# A minibinder interface on a Nudix hydrolase domain-containing protein

The surface covered by the binder combined strands, short stretches of helix and several loops, with hydrophobic side chains lying among acidic ones and accessible backbone groups. It belonged to a Nudix hydrolase domain-containing protein from Actinomycetota, and the sequence used may represent a single domain of that protein. None of the binders was made or assayed, and all structures and outcomes were computed.

Target sequence: MTERFHVIPAAYVLLTRPAQEAEALEVLLNHRQGTGYMDGHWAFGAAGHVERGETVHAASVREAAEELGVRIEEADLVPLTVMHRTGISGEPIDERVDFFFSVSRWEGTPSVQEPEKSAALQWFRLDQLPEPVVPHELNVLTGVRDWALEEITSFGFTPAEAQEQATAAGRQEETNDPSHP

Starting binder sequence: LTEEEKRRYRRIAEIHLLRILLALPEGRKEEVREAFNRELDEVINAAKNLEEFKREAGKIIKRFIEEAERQ

Backbone model:
Amino acid sequence: MTERFHVIPAAYVLLTRPAQEAEALEVLLNHRQGTGYMDGHWAFGAAGHVERGETVHAASVREAAEELGVRIEEADLVPLTVMHRTGISGEPIDERVDFFFSVSRWEGTPSVQEPEKSAALQWFRLDQLPEPVVPHELNVLTGVRDWALEEITSFGFTPAEAQEQATAAGRQEETNDPSHP
Amino acid sequence: LTEEEKRRYRRIAEIHLLRILLALPEGRKEEVREAFNRELDEVINAAKNLEEFKREAGKIIKRFIEEAERQ
Repeated sequence: MTERFHVIPAAYVLLTRPAQEAEALEVLLNHRQGTGYMDGHWAFGAAGHVERGETVHAASVREAAEELGVRIEEADLVPLTVMHRTGISGEPIDERVDFFFSVSRWEGTPSVQEPEKSAALQWFRLDQLPEPVVPHELNVLTGVRDWALEEITSFGFTPAEAQEQATAAGRQEETNDPSHP
Repeated sequence: LTEEEKRRYRRIAEIHLLRILLALPEGRKEEVREAFNRELDEVINAAKNLEEFKREAGKIIKRFIEEAERQ
């Protein structure tokens, strides 16, 4: 039929707010647990696969509602980057195109909606990020912090990035039962 | 700054600009966007490096946020 390479689209939403110094940002991060992927790491507040027939903007809104309990307007989404990503496994599920957005306005108060998959939601200053963060998501966060983020990015293709992902996978195995997300 | 750096910095500044605009009535947004971008352009064209750019852009961002909050 086809021998074309396939990737899975995913949408990521970063809620932002002003820090105490108004020009600085705080970001809402989620502490992963029980998902089988990067458990024990901090990640964007909401994220997930884009479903068939769904735009990336619609997926972003849906994921924010499902995972954080907030309502976001698509018009308020600010694109951060589109990332072509490869994982350490060589498996199709680890070949991705990740659409990253930020938002600074929503209705509701963010709270953990899926406690079996998230241990906590917490605000962090962008210049004081926690440890550890999921490697490709850290790449985006530091790119914003350091004014270095490209509109289109790649992750996982260099030896250093592959090592970061392998190291993070080892941390997950120490903190959780290895199960796939 | 290189031309590529200038384009990237303007794009990333949009994150802060959109935050400022959300604090404003609809009728003020276009004027404020234009003023913010004008001042940001001056910093982008004058800055010698990232550290200088971040410092000067931070001053602009802070002033515009504080001004928007007084609205």

In the starting model, binder helix 1 ran across the site. Its R8 and R11 formed salt bridges with target E150 and E151, respectively, its I15 rested on target L80 and V144, and its R19 reached the target loop containing A22 and A24. Helix 3 lay against target A22 and E23 and joined helix 1 in surrounding target W147. Each trial introduced one mutation into the best design so far and was compared with that design. Mutated positions always refer to the binder.

## The target's A22 loop and neighboring L25

Trial 1 changed R to Y at position 19, and the design ranked worse. The arginine, on helix 1, had hydrogen-bonded to the backbone of target A22 and A24 while lying against target L25. The tyrosine variant could not be placed on the target with confidence. In this setting, an aromatic ring probably did not make up for the guanidinium group's hold on the loop.

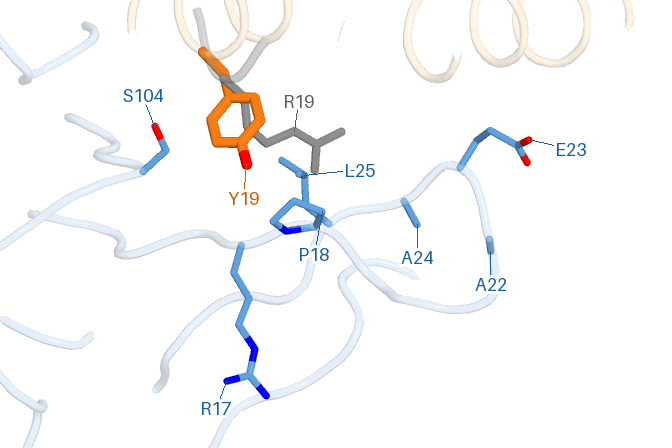
R to Y at position 19 near target A22, A24 and L25, with the old side chain gray, the new one orange and target residues blue. Only one of the repeated predictions is pictured each time, with dashes for its possible hydrogen bonds; the discussion ignores those that don't recur across predictions.

Trial 2, R to K at position 19, ranked far worse. Lysine preserved the positive charge, yet no reliable binding arrangement emerged. Charge alone therefore seemed insufficient, perhaps because a compact amine spans neighboring backbone carbonyls less readily than the broad, planar end of arginine.

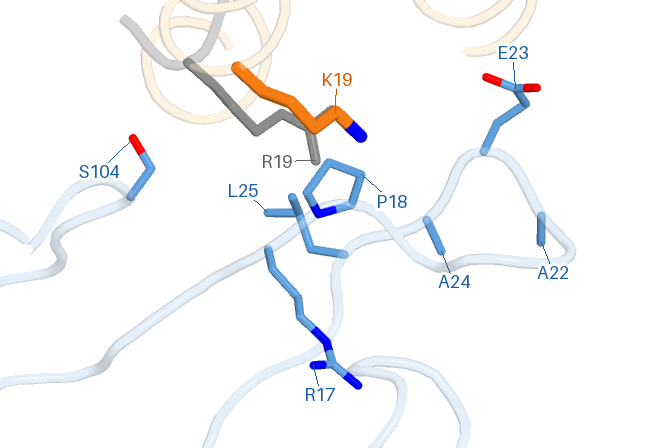
R to K at position 19, shown with target A22, A24 and L25.

In trial 3, H to Q at position 16 made the design much less likely to bind, by the model. The histidine had sat in helix 1 against both target L25 and W147, linking the two sides of the site. Glutamine offered similar polarity without the flat ring, which may have been what fitted there; its own contacts remained uncertain.

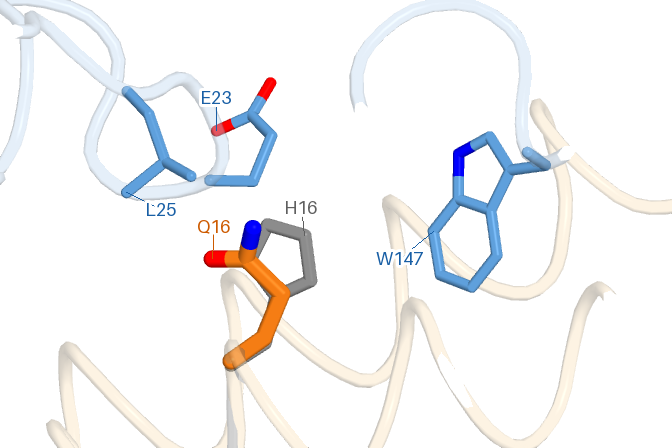
H to Q at position 16, overlaid on the earlier pose with target E23, L25 and W147.

The mutation in trial 4, K to Y at position 62, was expected to hurt considerably. This helix 3 lysine had rested against target E23, whereas the variant had no dependable placement. Although no salt bridge had been modelled, a flexible, positive side chain plausibly suited the acidic neighbor better than a bulky neutral ring.

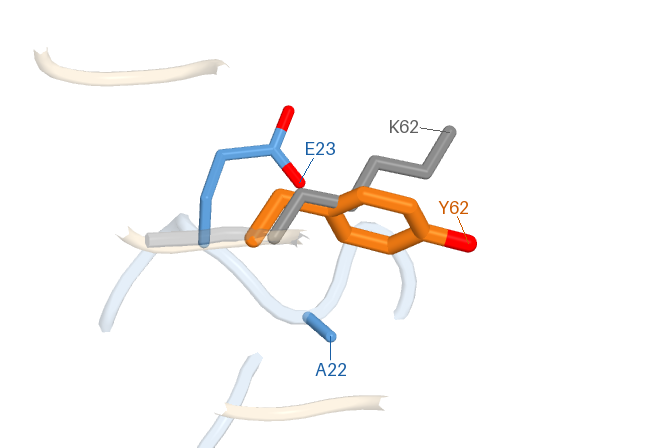
K to Y at position 62, superimposed on the earlier pose beside target A22 and E23.

## Target W147 and the loops on either side of the site

Trial 5 replaced K with Y at position 54 and ranked far worse. The lysine, also on helix 3, had lain against target W147. Its methylene chain may have followed the face of the indole in a way that a rigid tyrosine could not, but the new complex was too uncertain to confirm this.

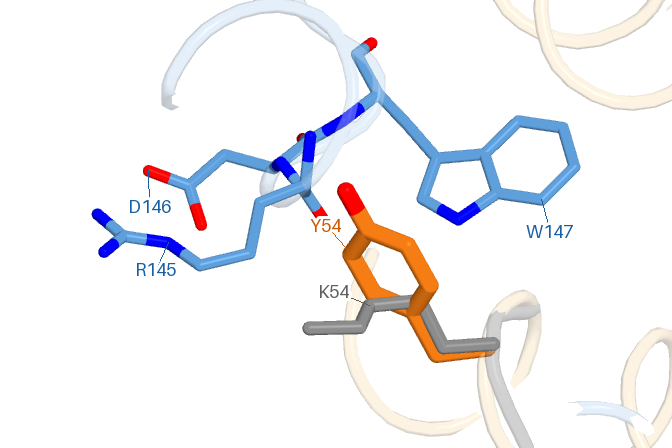
K to Y at position 54, laid onto the earlier pose with target R145, D146 and W147.

With A to F at position 13, trial 6 produced a design that the model considered much less likely to bind. The alanine on helix 1 had already touched target W147, suggesting that there was little room for a phenyl ring. Crowding was thus a reasonable inference, although no trustworthy phenylalanine contacts were available.

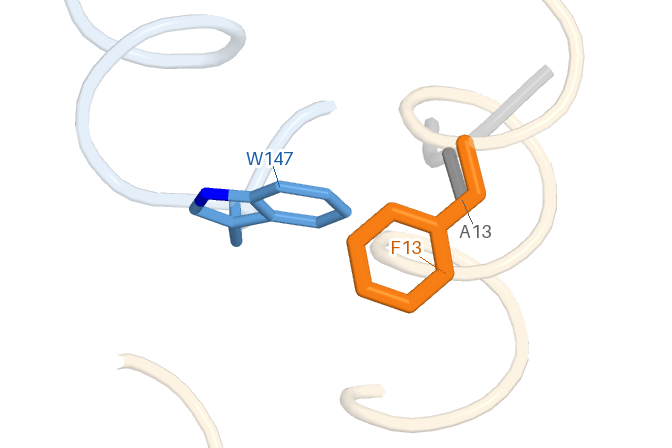
A to F at position 13, overlaid on the earlier pose next to target W147.

Trial 7, R to F at position 19, ranked far worse. Phenylalanine had no side-chain donor to replace the arginine's hydrogen bonds to the backbone of target A22 and A24, and the binder's placement became uncertain. The setback was larger than with tyrosine, hinting that an entirely nonpolar ring was particularly ill suited to this loop edge.

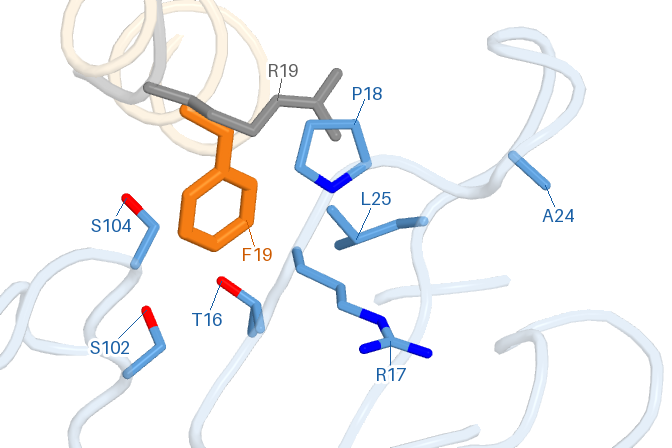
R to F at position 19 among target P18, A24, L25 and S104.

In trial 8, I to R at position 12 was expected to hurt substantially. The isoleucine had nestled against target W147, A148 and L149 from helix 1. The model did not settle on a complex for the arginine variant, consistent with the cost of bringing a long, charged side chain into a hydrophobic patch.

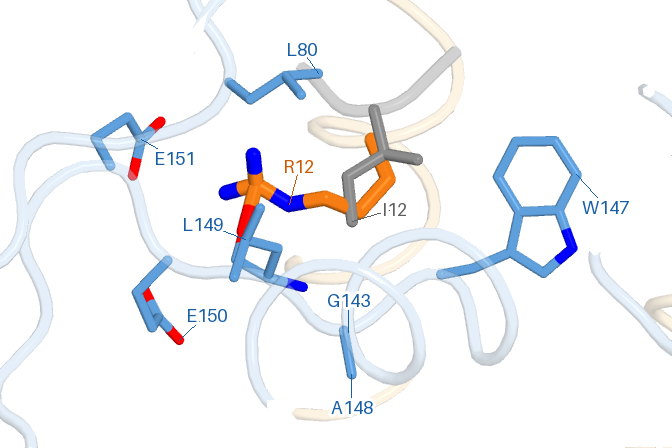
I to R at position 12, with target W147, A148 and L149.

Trial 9 exchanged R for Y at position 8 and ranked far worse. Near the start of helix 1, the arginine had hydrogen-bonded to the backbone of target W147, lain along target A148 and L149, and formed a salt bridge with target E150. Tyrosine's contacts were unresolved, but it could not supply the charge pairing, a likely part of the loss.

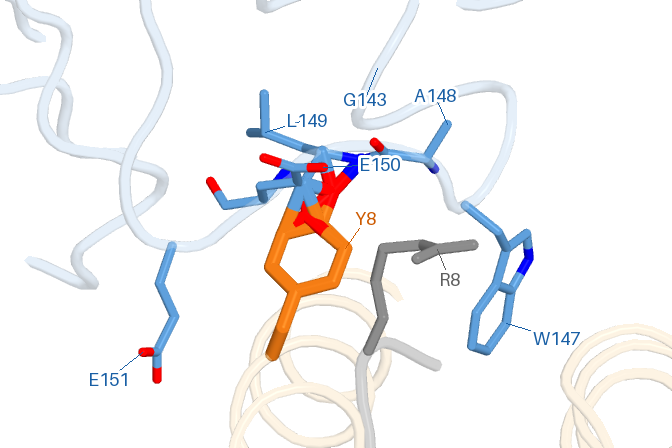
R to Y at position 8 alongside target W147, A148, L149 and E150.

By the model, R to A at position 11 left the design in trial 10 far less likely to bind. This helix 1 arginine had hydrogen-bonded to the backbone of target L80, L149 and E150 and paired with the charge of target E151. A methyl group could do none of this, and losing that tie between a target strand and loop probably explained why no convincing complex was predicted.

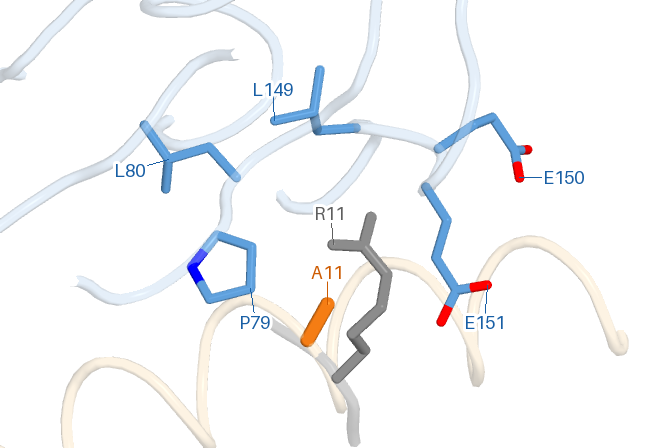
R to A at position 11, superimposed on the earlier pose with target L80, L149, E150 and E151.

## The surface from target E23 to L149

Trial 11, I to H at position 61, ranked far worse. The isoleucine on helix 3 had leaned against target E23, and the histidine variant was not reliably positioned. That contact alone did not explain so large an effect; a polar ring may also have disturbed packing between the binder's helices.

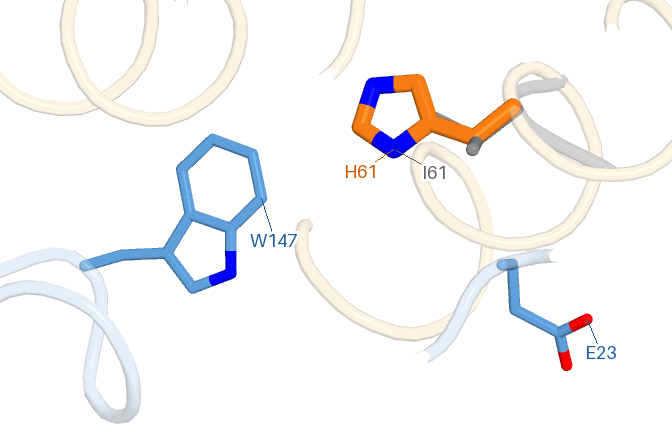
I to H at position 61, laid onto the earlier pose near target E23 and W147.

Changing L to Y at position 50 in trial 12 was expected to hurt greatly. The leucine had formed part of the helix 3 surface against target W147. No clear arrangement was obtained with tyrosine. As at binder positions 13 and 54, the space around the tryptophan seemed unable to accommodate an added aromatic ring.

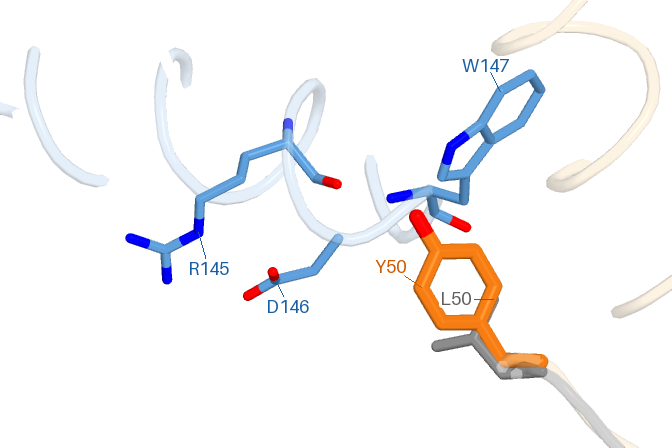
L to Y at position 50, overlaid on the earlier pose with target R145, D146 and W147.

Trial 13 changed H to V at position 16, and the result ranked far worse. The histidine's contacts with target L25 and W147 gave way to an ill-defined interface. Valine is shorter and less favorable in a helix, and together with the glutamine result this suggested that the ring's shape and reach mattered more than polarity or hydrophobicity alone.

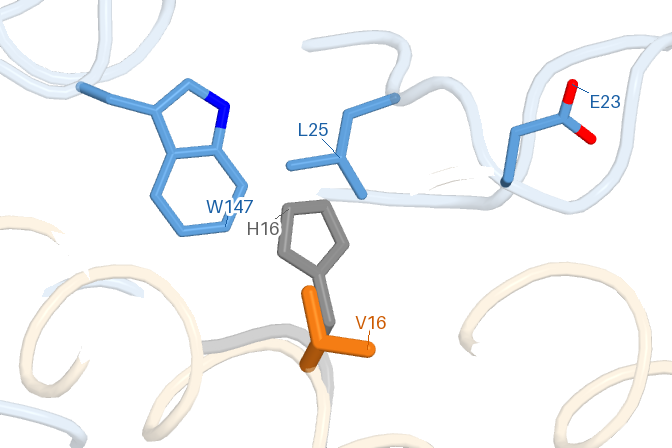
H to V at position 16, superimposed on the earlier pose with target E23, L25 and W147.

Trial 14 changed I to L at position 12, and the design ranked better. Leucine retained the contacts with target W147 and L149 but no longer touched target A148, so added contact did not explain the gain. Its different branching or greater helix propensity may have improved the fit while keeping the position hydrophobic. The mutation was carried forward.

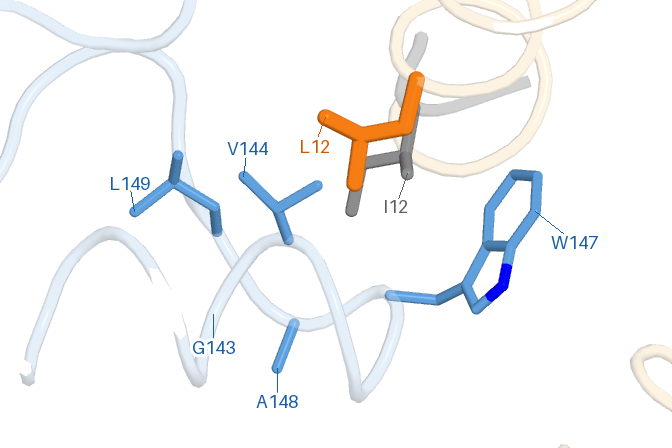
I to L at position 12 beside target V144, W147, A148 and L149.

In trial 15, L to K at position 12 ranked far worse than the new best design so far. Leucine had covered target W147 and L149, whereas the lysine variant could not be positioned with any assurance. Like arginine before it, lysine probably put a charge where the target offered mainly nonpolar surface. Leucine was retained.

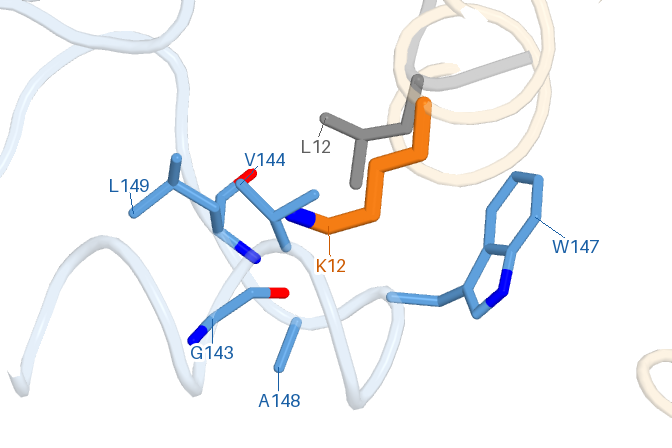
L to K at position 12, laid onto the earlier pose with target W147, A148 and L149.

## The strand surface at target V78 and neighboring S104

Trial 16, L to S at position 18, made the design far more likely to bind, by the model. The leucine on helix 1 had pressed against target V78, while serine only grazed target V78 and S104. Elsewhere, binder I15 recovered the contact with target V144 seen in the starting model. Removing bulk may have let the helix seat more favorably, since the serine's own light contacts hardly accounted for the gain. S18 was carried forward in the binder with L12.

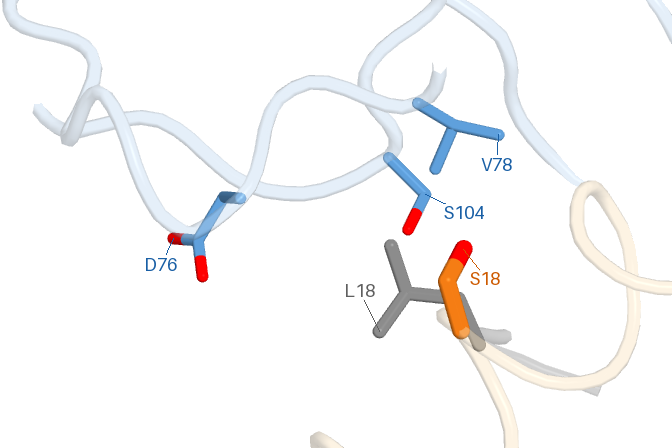
L to S at position 18, shown with target D76, V78 and S104.

Trial 17 introduced R to Y at position 19 into this design, where it was expected to help. By then the arginine lay against target P18 and S104 and still hydrogen-bonded to the backbone of target A22, but no longer engaged target A24 or L25. Tyrosine kept the packing on target P18 and S104, gave up the bond to A22 and gained a backbone hydrogen bond with S104. In addition, binder R11 regained its salt bridge with target E151, binder I15 reached target L25, and binder L22 met target D76.

The same mutation had ranked worse in trial 1. The intervening changes at positions 12 and 18 had apparently altered the surroundings of position 19, leaving less to lose by removing arginine and a surface on which a ring could rest. The tyrosine was kept.

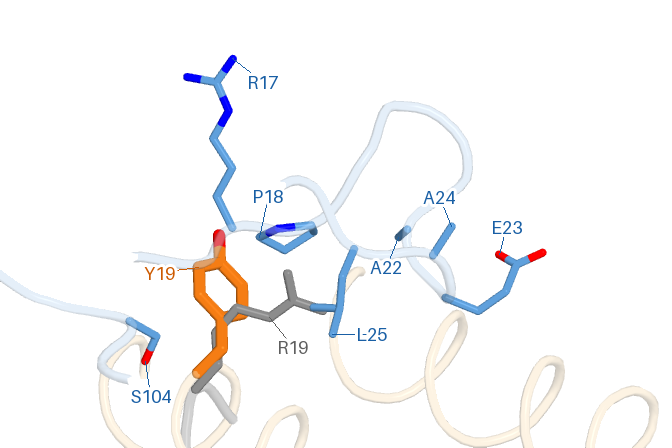
R to Y at position 19 near target P18, A22 and S104.

## Helix 3 against target W147

Trial 18, F to N at position 53, ranked far worse. The phenylalanine had packed against target W147, but asparagine made no consistent contact with the target. Binder L50 also lost touch with target W147, binder R8 lost its hydrogen bond to that residue's backbone, and binder I15 parted from target V144. These wider losses suggested that the large hydrophobic ring supported the seating of both helices. Phenylalanine was retained.

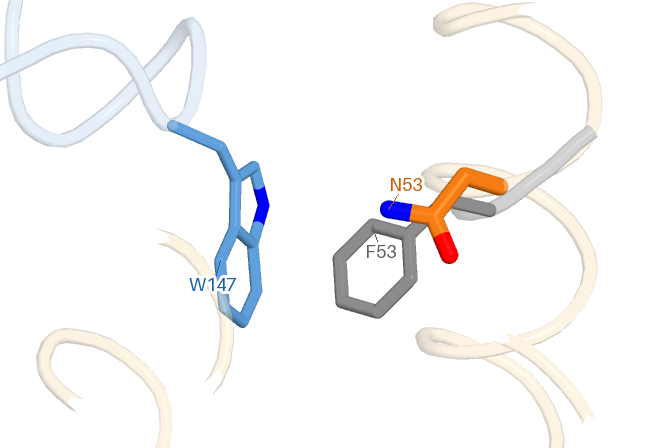
F to N at position 53 next to target W147.

## The interface as a whole

The best design overall came from trial 17 and ranked far better than the start. It carried I to L at position 12, L to S at position 18 and R to Y at position 19.

Final binder sequence: LTEEEKRRYRRLAEIHLSYILLALPEGRKEEVREAFNRELDEVINAAKNLEEFKREAGKIIKRFIEEAERQ

Its interface was predicted with confidence. Binder Y9, L12, A13, H16, L50, F53, K54 and I61 surrounded target W147, and binder S18 now hydrogen-bonded to target S104. Binder E4 lay close to the like-charged target E150, a possible repulsion that no trial examined.

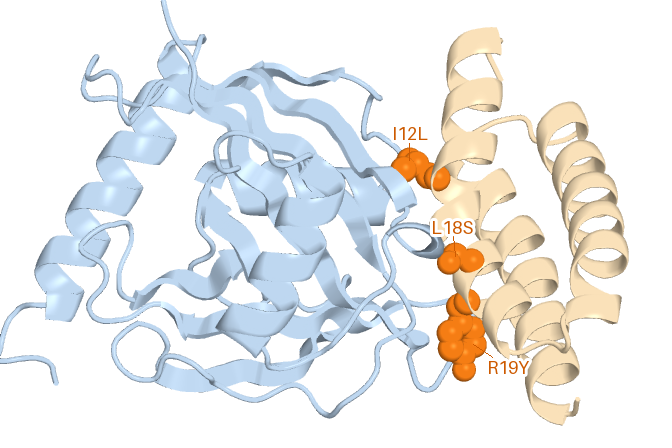
The whole final complex, with the target pale blue, the binder pale orange and side chains that differ from the start as orange spheres.

Taken together, the predictions favored a closely fitted enclosure for target W147, with leucine at binder positions 12 and 50, a small alanine at 13, histidine at 16, phenylalanine at 53 and lysine at 54. They favored arginines at 8 and 11, able to engage both the target's backbone and its acidic E150 and E151, and isoleucine at 61 and lysine at 62 beside target E23. Near target V78 and S104, a small polar serine was preferred to leucine at position 18. Tyrosine was preferred at 19 in the binder carrying L12 and S18, whereas arginine ranked best there in the starting design. The changes to avoid, by the model, were a positive charge at 12, new aromatic rings at 8, 13, 50, 54, 61 or 62, a shortened side chain at 11, and loss of the rings at 16 and 53.